A nanobody against the nucleoid-associated protein Sala_0797

A glycine is the most distinctive residue of this site on the nucleoid-associated protein Sala_0797. It begins a short loop made of glycines, where the absence of side chains leaves the backbone open to a partner. The binder is a nanobody of 126 residues. All structures and binding effects described here come from computation, and none has been measured.

The target sequence is: MKSIEEMMKAAQEAAAAVQAQMQEAQARLDSVEVEGVSGGGLVKIKATAKGRIKAIHIDDSLIVPADKQMLEDLLAAAFNDAREKADAASNEEMGKMTSGLPLPPGFKLPF

The starting nanobody is: EVQLVESGGGLVQAGDSLRLSCTASGRTPYVLIMAWFRQAPGKEREFVSVIYVSKGDTDYADSVRGRFSISADSAKNTVYLQMNSLKPEDTAVYYCAVPSLAFKRRIPRPEDIEHWGQGTQVTVSS

Predicted starting complex, target first:
Amino acid sequence: MKSIEEMMKAAQEAAAAVQAQMQEAQARLDSVEVEGVSGGGLVKIKATAKGRIKAIHIDDSLIVPADKQMLEDLLAAAFNDAREKADAASNEEMGKMTSGLPLPPGFKLPF
Amino acid sequence: EVQLVESGGGLVQAGDSLRLSCTASGRTPYVLIMAWFRQAPGKEREFVSVIYVSKGDTDYADSVRGRFSISADSAKNTVYLQMNSLKPEDTAVYYCAVPSLAFKRRIPRPEDIEHWGQGTQVTVSS
Repeated sequence: MKSIEEMMKAAQEAAAAVQAQMQEAQARLDSVEVEGVSGGGLVKIKATAKGRIKAIHIDDSLIVPADKQMLEDLLAAAFNDAREKADAASNEEMGKMTSGLPLPPGFKLPF
Repeated sequence: EVQLVESGGGLVQAGDSLRLSCTASGRTPYVLIMAWFRQAPGKEREFVSVIYVSKGDTDYADSVRGRFSISADSAKNTVYLQMNSLKPEDTAVYYCAVPSLAFKRRIPRPEDIEHWGQGTQVTVSS
């Protein structure tokens, strides 16, 4: 006989499984690297699909105090490019994670 | 606002040389990367050459490599295109161009260009 207590235990176990799956998915995202670029390669930003910034490379020719605004604009452009690529990589990895299950249209994972 | 002014175009014979110049002016001319494009009659604009001004790096379309040379005077915000051994196929309107800071490729395409010059005609007779 299934009790309300048994149903509550099953719900707790399901929630724990979803949490574990979410942690695994996020760990995989952090292992996928992308590179944001601006100024034809003068600024490069290495990031992960999770959005964590790993490194910033600025070409030496941009280290000029009188041109601070230009460097700031190039950095913003490179960060935006890195973010766009990270989002694309995240979507691709989520597709791989869910590829064995038929998902209804409009379904979104809870992370 | 950035304005680009080309000069040096004209009519020459095959085998001749010509030097184009492009000067950037305006309130805040950002001359980090400058490029030359050209458009022959009935064709789309095509890349000719690019210079990364402060770094000094250059690149060229295969059709002009070895004949054209790009250089810059960063103090004057001016870029030069030395065109040697000119051919009738080089006949085109030559455009100075500045790509947006957000462009990602090393070789800019027309869609990467934020500012275009008005162009200068180069005509090479056989």

Residues are numbered sequentially along each chain, without an antibody numbering scheme. The target's loop runs from G39 to G41, with strand residues V37, S38 and L42 on either side. Nearby helices present hydrophobic L62, M70 and L74, and the surrounding surface carries acidic D59, D67, D73 and D81. Each mutant is compared with the parent sequence, meaning the best design found up to that point.

The first mutant changes F to Y at position 103, in the binder's CDR3. F103 lies against target G39 and G40 and forms backbone hydrogen bonds with both. Once this replacement is introduced, the nanobody is predicted to become a weaker binder. No reliable pose emerges, so its contacts cannot be described. Tyrosine adds only a hydroxyl, which may be hard to accommodate so close to the target's backbone.

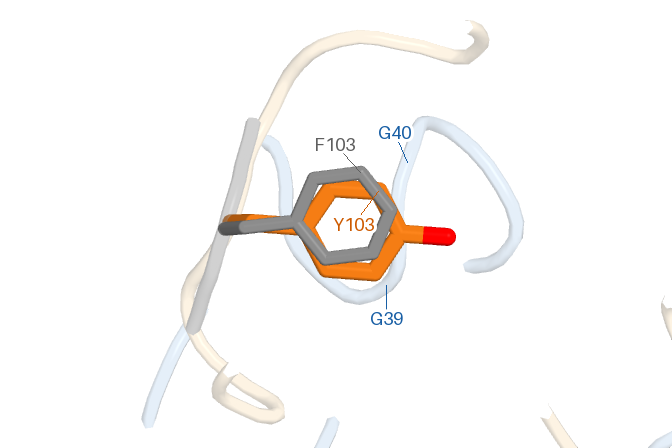
F to Y at position 103 beside target G39 and G40, with the old side chain gray, the new one orange and target residues blue. Only one of the repeated predictions is pictured each time, with dashes for its possible hydrogen bonds; the text follows the consensus of the predictions, so the two can differ.

The next replacement is Y to D at position 52, in CDR2. Y52 rests on target G40 and L42 and hydrogen bonds to the G40 backbone. As for this change, the nanobody ends up binding far worse in the prediction, with no dependable placement on the target. A likely reason is that aspartate brings a negative charge next to a leucine, on a surface that is already acidic.

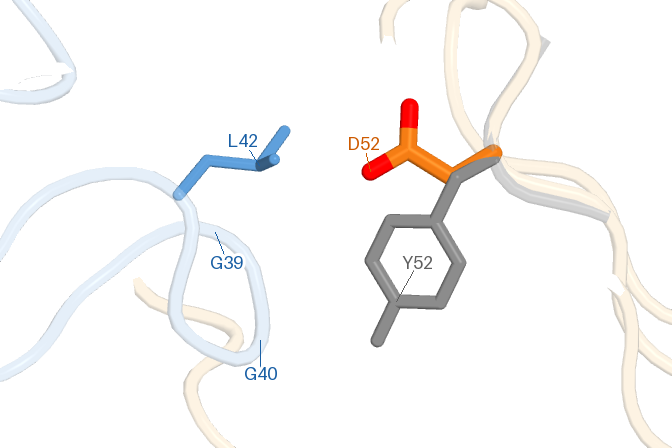
Y to D at position 52, laid onto the earlier design's pose, with target G39, G40 and L42.

In CDR1, a mutant changes I to N at position 33, where the isoleucine sits against target G39. Computed scoring against the target places it far below the parent sequence. Its binding geometry is unresolved. Asparagine is similar in size but polar, so the result suggests that a nonpolar side chain matters here, either to cover the glycine or to support the binder's own loops.

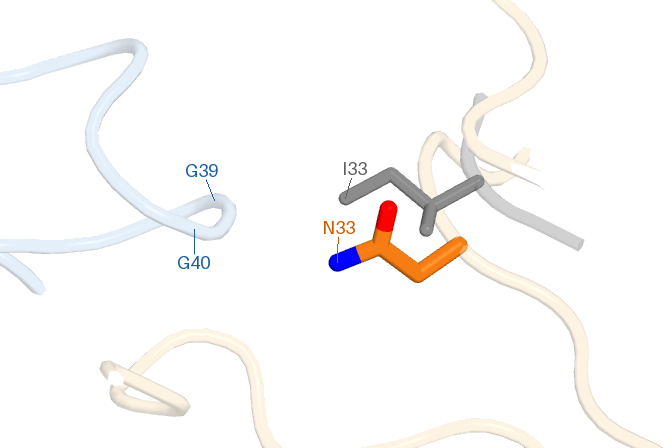
I to N at position 33, with target G39 and G40.

A double mutant combines F to Y at position 103 with R to S at position 105. F103 pairs with the glycine loop, whereas R105 only grazes target G40. Once both are introduced, the nanobody is expected to bind more weakly, and again it has no trustworthy pose. The tyrosine alone gives a similar result, so the serine offers no evident rescue.

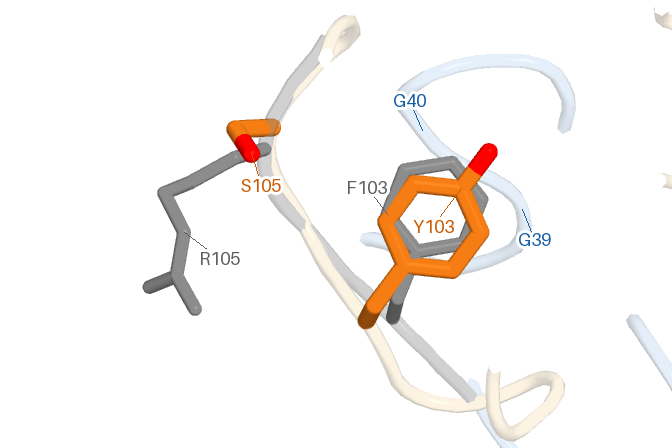
F to Y at position 103 and R to S at position 105, near target G39 and G40.

Back in CDR2, the replacement is S to R at position 54. The small serine makes only glancing contact with target S61. As for this mutant, the modelled nanobody ends up binding better. R54 lies along S61, hydrogen bonds to its backbone and forms a salt bridge with target D67. Arginine's length and its guanidinium group probably let it reach partners that serine cannot. This mutant becomes the parent sequence.

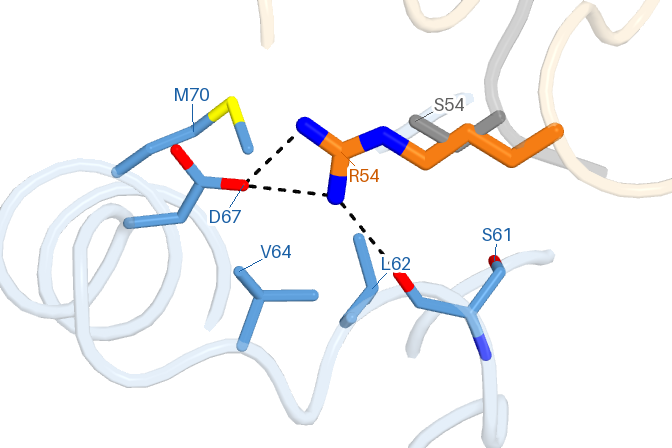
S to R at position 54, with target S61, L62, V64, D67 and M70.

The following mutant changes Y to L at position 52 and R to K at position 54. In the parent, Y52 engages target G40 and L42, and R54 engages S61 and D67. Scoring of the pair places its predicted binding below that of the parent sequence. L52 merely brushes L42, and K54 keeps the D67 salt bridge but loses S61. Lysine conserves charge without copying arginine's hydrogen bonding, although either replacement could be responsible for the decline.

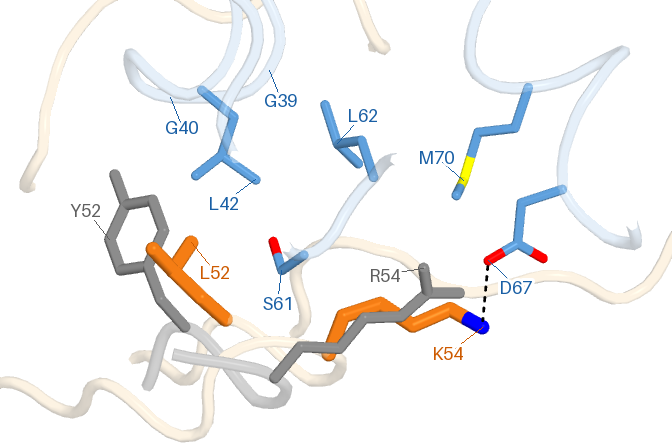
Y to L at position 52 and R to K at position 54, with target G39, G40, L42, S61, L62, D67 and M70.

Another pair is K to G at position 55 and R to Y at position 105. K55 touches target L42 and forms a salt bridge with D59, while R105 just reaches G40. Once these are introduced, the nanobody is predicted to be neither a tighter nor a weaker binder. G55 has no lasting target contact, and Y105 is as peripheral as the arginine. The D59 salt bridge may be worth little, as is common for charge pairs exposed to water. The parent is retained.

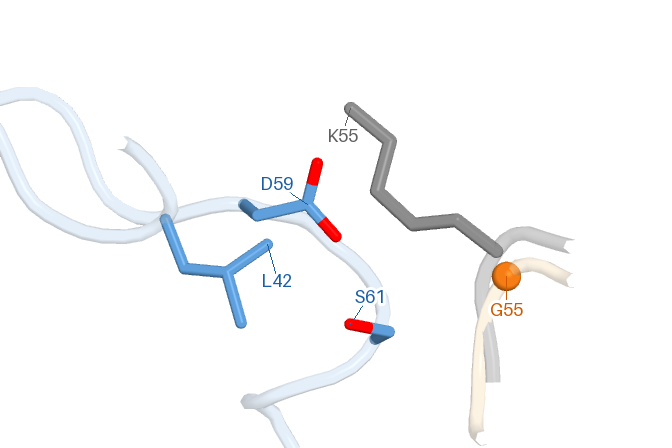
K to G at position 55, with target L42, D59 and S61.

Next come Y to I at position 52 and R to G at position 54, replacing the residues that hydrogen bond to the backbone of target G40 and S61. As for this combination, the computed binding ends up far worse, and no convincing pose is found. Glycine cannot reach D67 as arginine does and may also loosen CDR2, but its share cannot be separated from that of the isoleucine.

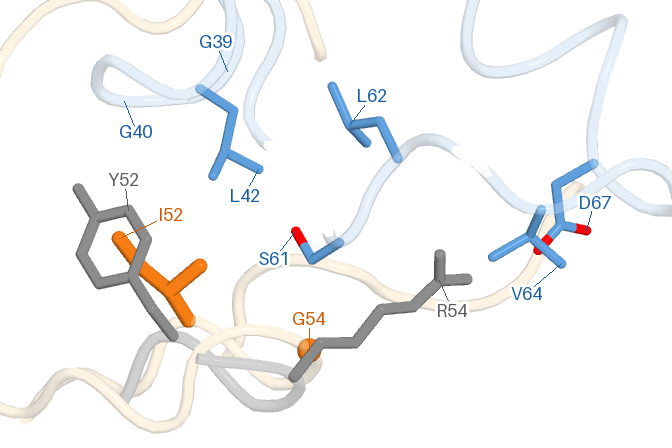
Y to I at position 52 and R to G at position 54, with target G39, G40, L42, S61, L62, V64 and D67.

A further mutant changes L to P at position 32 and Y to T at position 52. L32, in CDR1, nestles among target L42, L62 and M70, and Y52 covers G40 and L42. Scoring puts the modelled mutant below the parent sequence. P32 retains only M70, and T52 scarcely meets L42. Elsewhere, binder Y30 gains contact with target D67, and R54 trades its packing on S61 for V64. Poorer coverage of the hydrophobic patch is a plausible cause, and both replacements reduce that coverage.

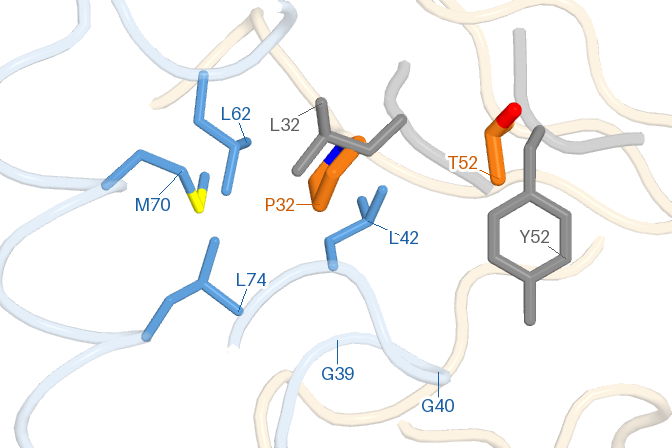
L to P at position 32 and Y to T at position 52, with target G39, G40, L42, L62, M70 and L74.

Also in CDR1 is the replacement Y to R at position 30, where the tyrosine leans on target M70. Once it is introduced, predicted binding is about unchanged. R30 gives up M70 and forms a salt bridge with target D67. One interaction seems to compensate for the other, and the parent keeps its tyrosine.

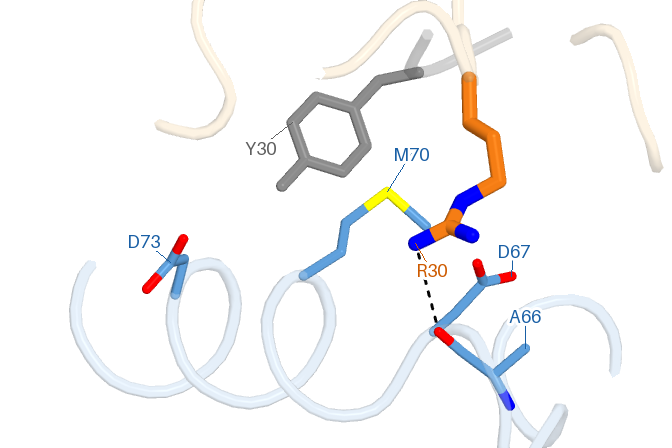
Y to R at position 30, with target A66, D67, M70 and D73.

The next mutant pairs Y to A at position 52 with L to M at position 101. Y52 sits on target G40 and L42, while L101, in CDR3, touches L74 and forms a backbone hydrogen bond with G39. As for these replacements, the nanobody is expected to bind about as well as before. A52 has no persistent contact with the target. M101 preserves the backbone bond and spreads over M70, D73 and L74. Either the methionine makes up for the missing ring or the ring contributes little; in both readings, Y52 is not indispensable. Neither change is carried forward.

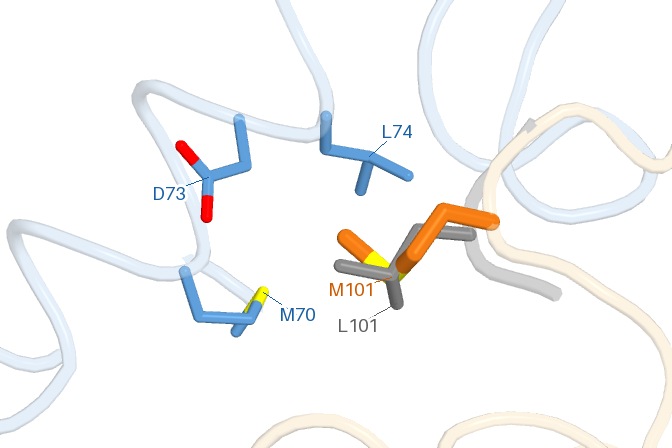
L to M at position 101, with target M70, D73 and L74.

Another mutant combines Y to L at position 52 with F to V at position 103. Both aromatic rings lie against target G40, and the backbone of F103 bonds to G39 and G40. Scoring of this mutant places it above the parent sequence in predicted binding. L52 only skims L42, while V103 keeps the backbone bonds and settles against G39. Valine favors an extended backbone and may suit this pairing, with less bulk crowding the loop. Neither replacement is tested alone, so the gain belongs to the pair. Both join R54 in the new parent sequence.

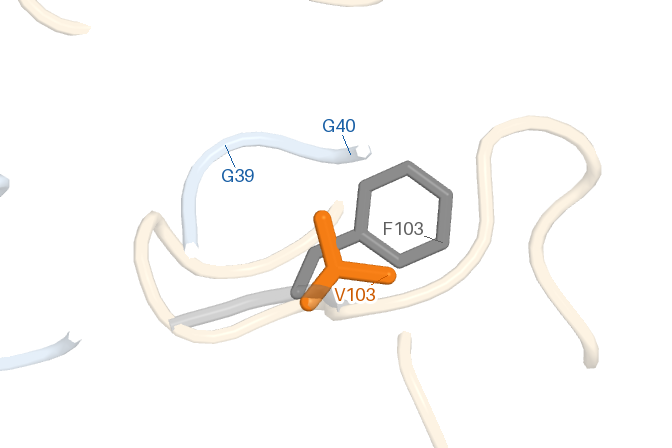
F to V at position 103, with target G39 and G40.

From this parent, a mutant changes I to F at position 33 and V to Y at position 103. I33 now lightly touches target G39 and G40, and V103 pairs with their backbone. Once both are introduced, the nanobody becomes a far weaker binder in the model. F33 contacts G39 and L42, and Y103 keeps the backbone bonds while lying on G40. Other binder residues shift: L32 loses target L42 as L52 gains it, K55 moves its packing from D59 to S61, and L101 moves from D73 to M70. The added bulk may disturb the fit around the loop, in keeping with the earlier results for Y103.

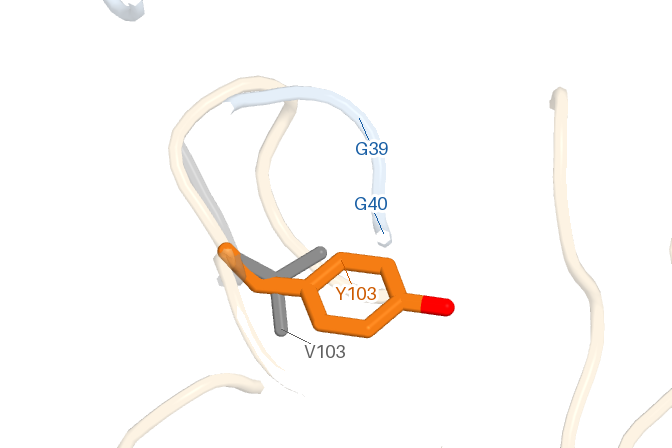
V to Y at position 103, with target G39 and G40.

The following replacements are I to Q at position 33 and R to Y at position 54. I33 borders the glycine loop, and R54 bridges target S61 and D67. As for this pair, the nanobody ends up with worse predicted binding. Q33 hydrogen bonds to the G39 backbone, while Y54 lies against V64, D67 and M70 and hydrogen bonds to D67. Binder L32 exchanges L62 for G39, L52 and L101 gain L42 and M70 respectively, and Y30 and L101 lose their packing on D73. The new contacts apparently fail to repay the loss of the salt bridge, the nonpolar isoleucine, or both.

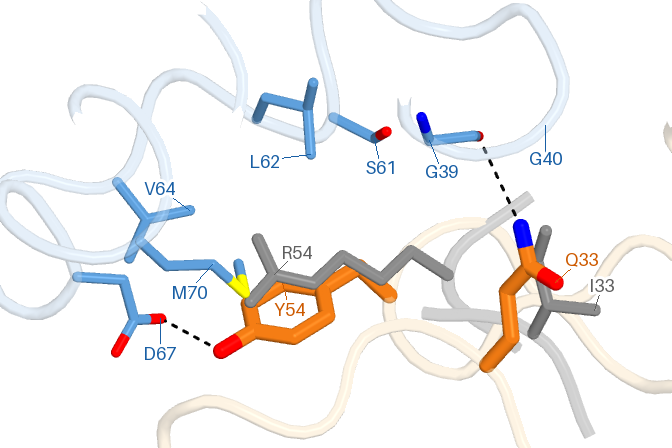
I to Q at position 33 and R to Y at position 54, with target G39, G40, S61, L62, V64, D67 and M70.

A single replacement changes Y to N at position 30. In the present parent, Y30 rests on target M70 and D73 and hydrogen bonds to D73. Computed scoring places this mutant below the parent sequence. N30 hydrogen bonds to D67 instead; binder L101 also loses D73, while I33 moves closer to G39. Asparagine probably offers too little in exchange, having neither tyrosine's broad surface nor the charge that arginine supplies here.

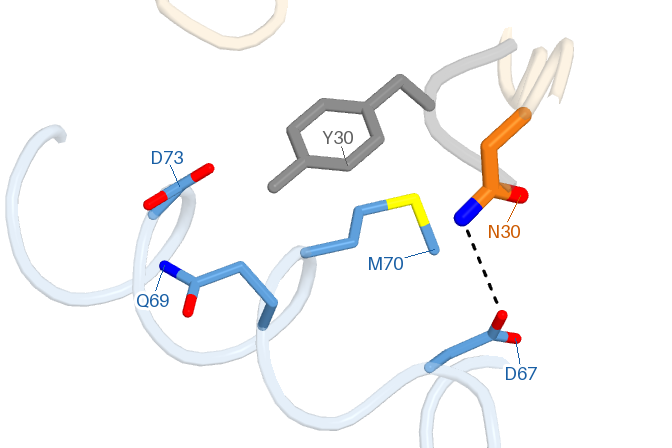
Y to N at position 30, with target D67, Q69, M70 and D73.

Another mutant changes L to Y at position 32 and K to T at position 104. L32 fits among target L42, L62, M70 and L74, and K104, in CDR3, forms a salt bridge with D81. Once these are introduced, the nanobody is predicted to bind far more weakly. Y32 retains only L42 and M70, T104 touches V37 in place of D81, and binder Y30 loses both M70 and D73. A ring too large for the patch could displace CDR1, but the missing salt bridge may also contribute.

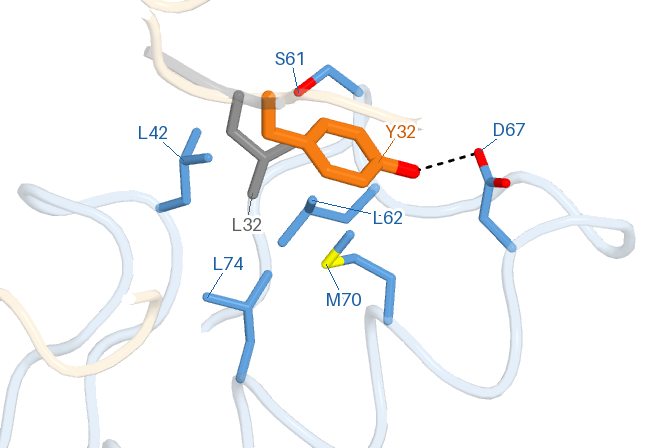
L to Y at position 32, with target L42, S61, L62, D67, M70 and L74.

The best design overall carries S to R at position 54, Y to L at position 52 and F to V at position 103. Its predicted binding is far better than that of the starting nanobody, although the modelled interface is only moderately certain.

Its sequence is: EVQLVESGGGLVQAGDSLRLSCTASGRTPYVLIMAWFRQAPGKEREFVSVILVRKGDTDYADSVRGRFSISADSAKNTVYLQMNSLKPEDTAVYYCAVPSLAVKRRIPRPEDIEHWGQGTQVTVSS

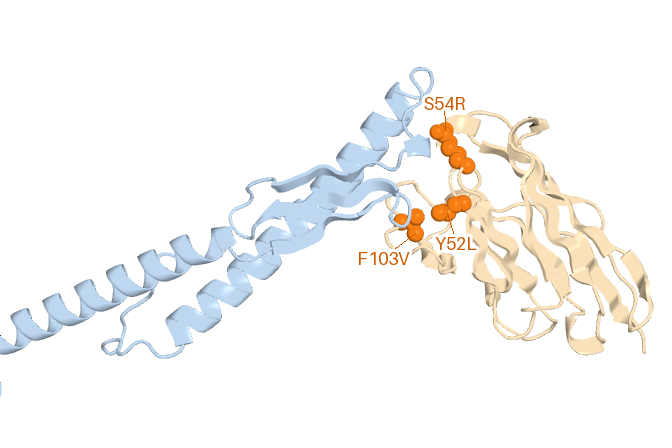
The final complex, with the target pale blue, the binder pale orange and the side chains that differ from the start as orange spheres.

The predictions favor a binder whose backbone at positions 101 and 103 pairs with target G39 and G40. Valine suits position 103, at least alongside leucine at 52, and either leucine or methionine at 101 covers target L74. The hydrophobic patch of L42, L62, M70 and L74 appears to want leucine at binder position 32, with isoleucine at 33 beside the glycine loop and tyrosine at 30 reaching M70 and D73. Among the charged residues, arginine at 54 has the clearest support, engaging target S61 and D67. Lysine at 104 is worth keeping opposite D81, though it is never tested alone, while positions 55 and 105 seem more tolerant. The predictions argue against aspartate at 52, tyrosine at 103 and asparagine at 30 or 33. Less firmly, since these changes come in pairs, they also discourage proline or tyrosine at 32, glutamine or phenylalanine at 33, and giving up arginine at 54.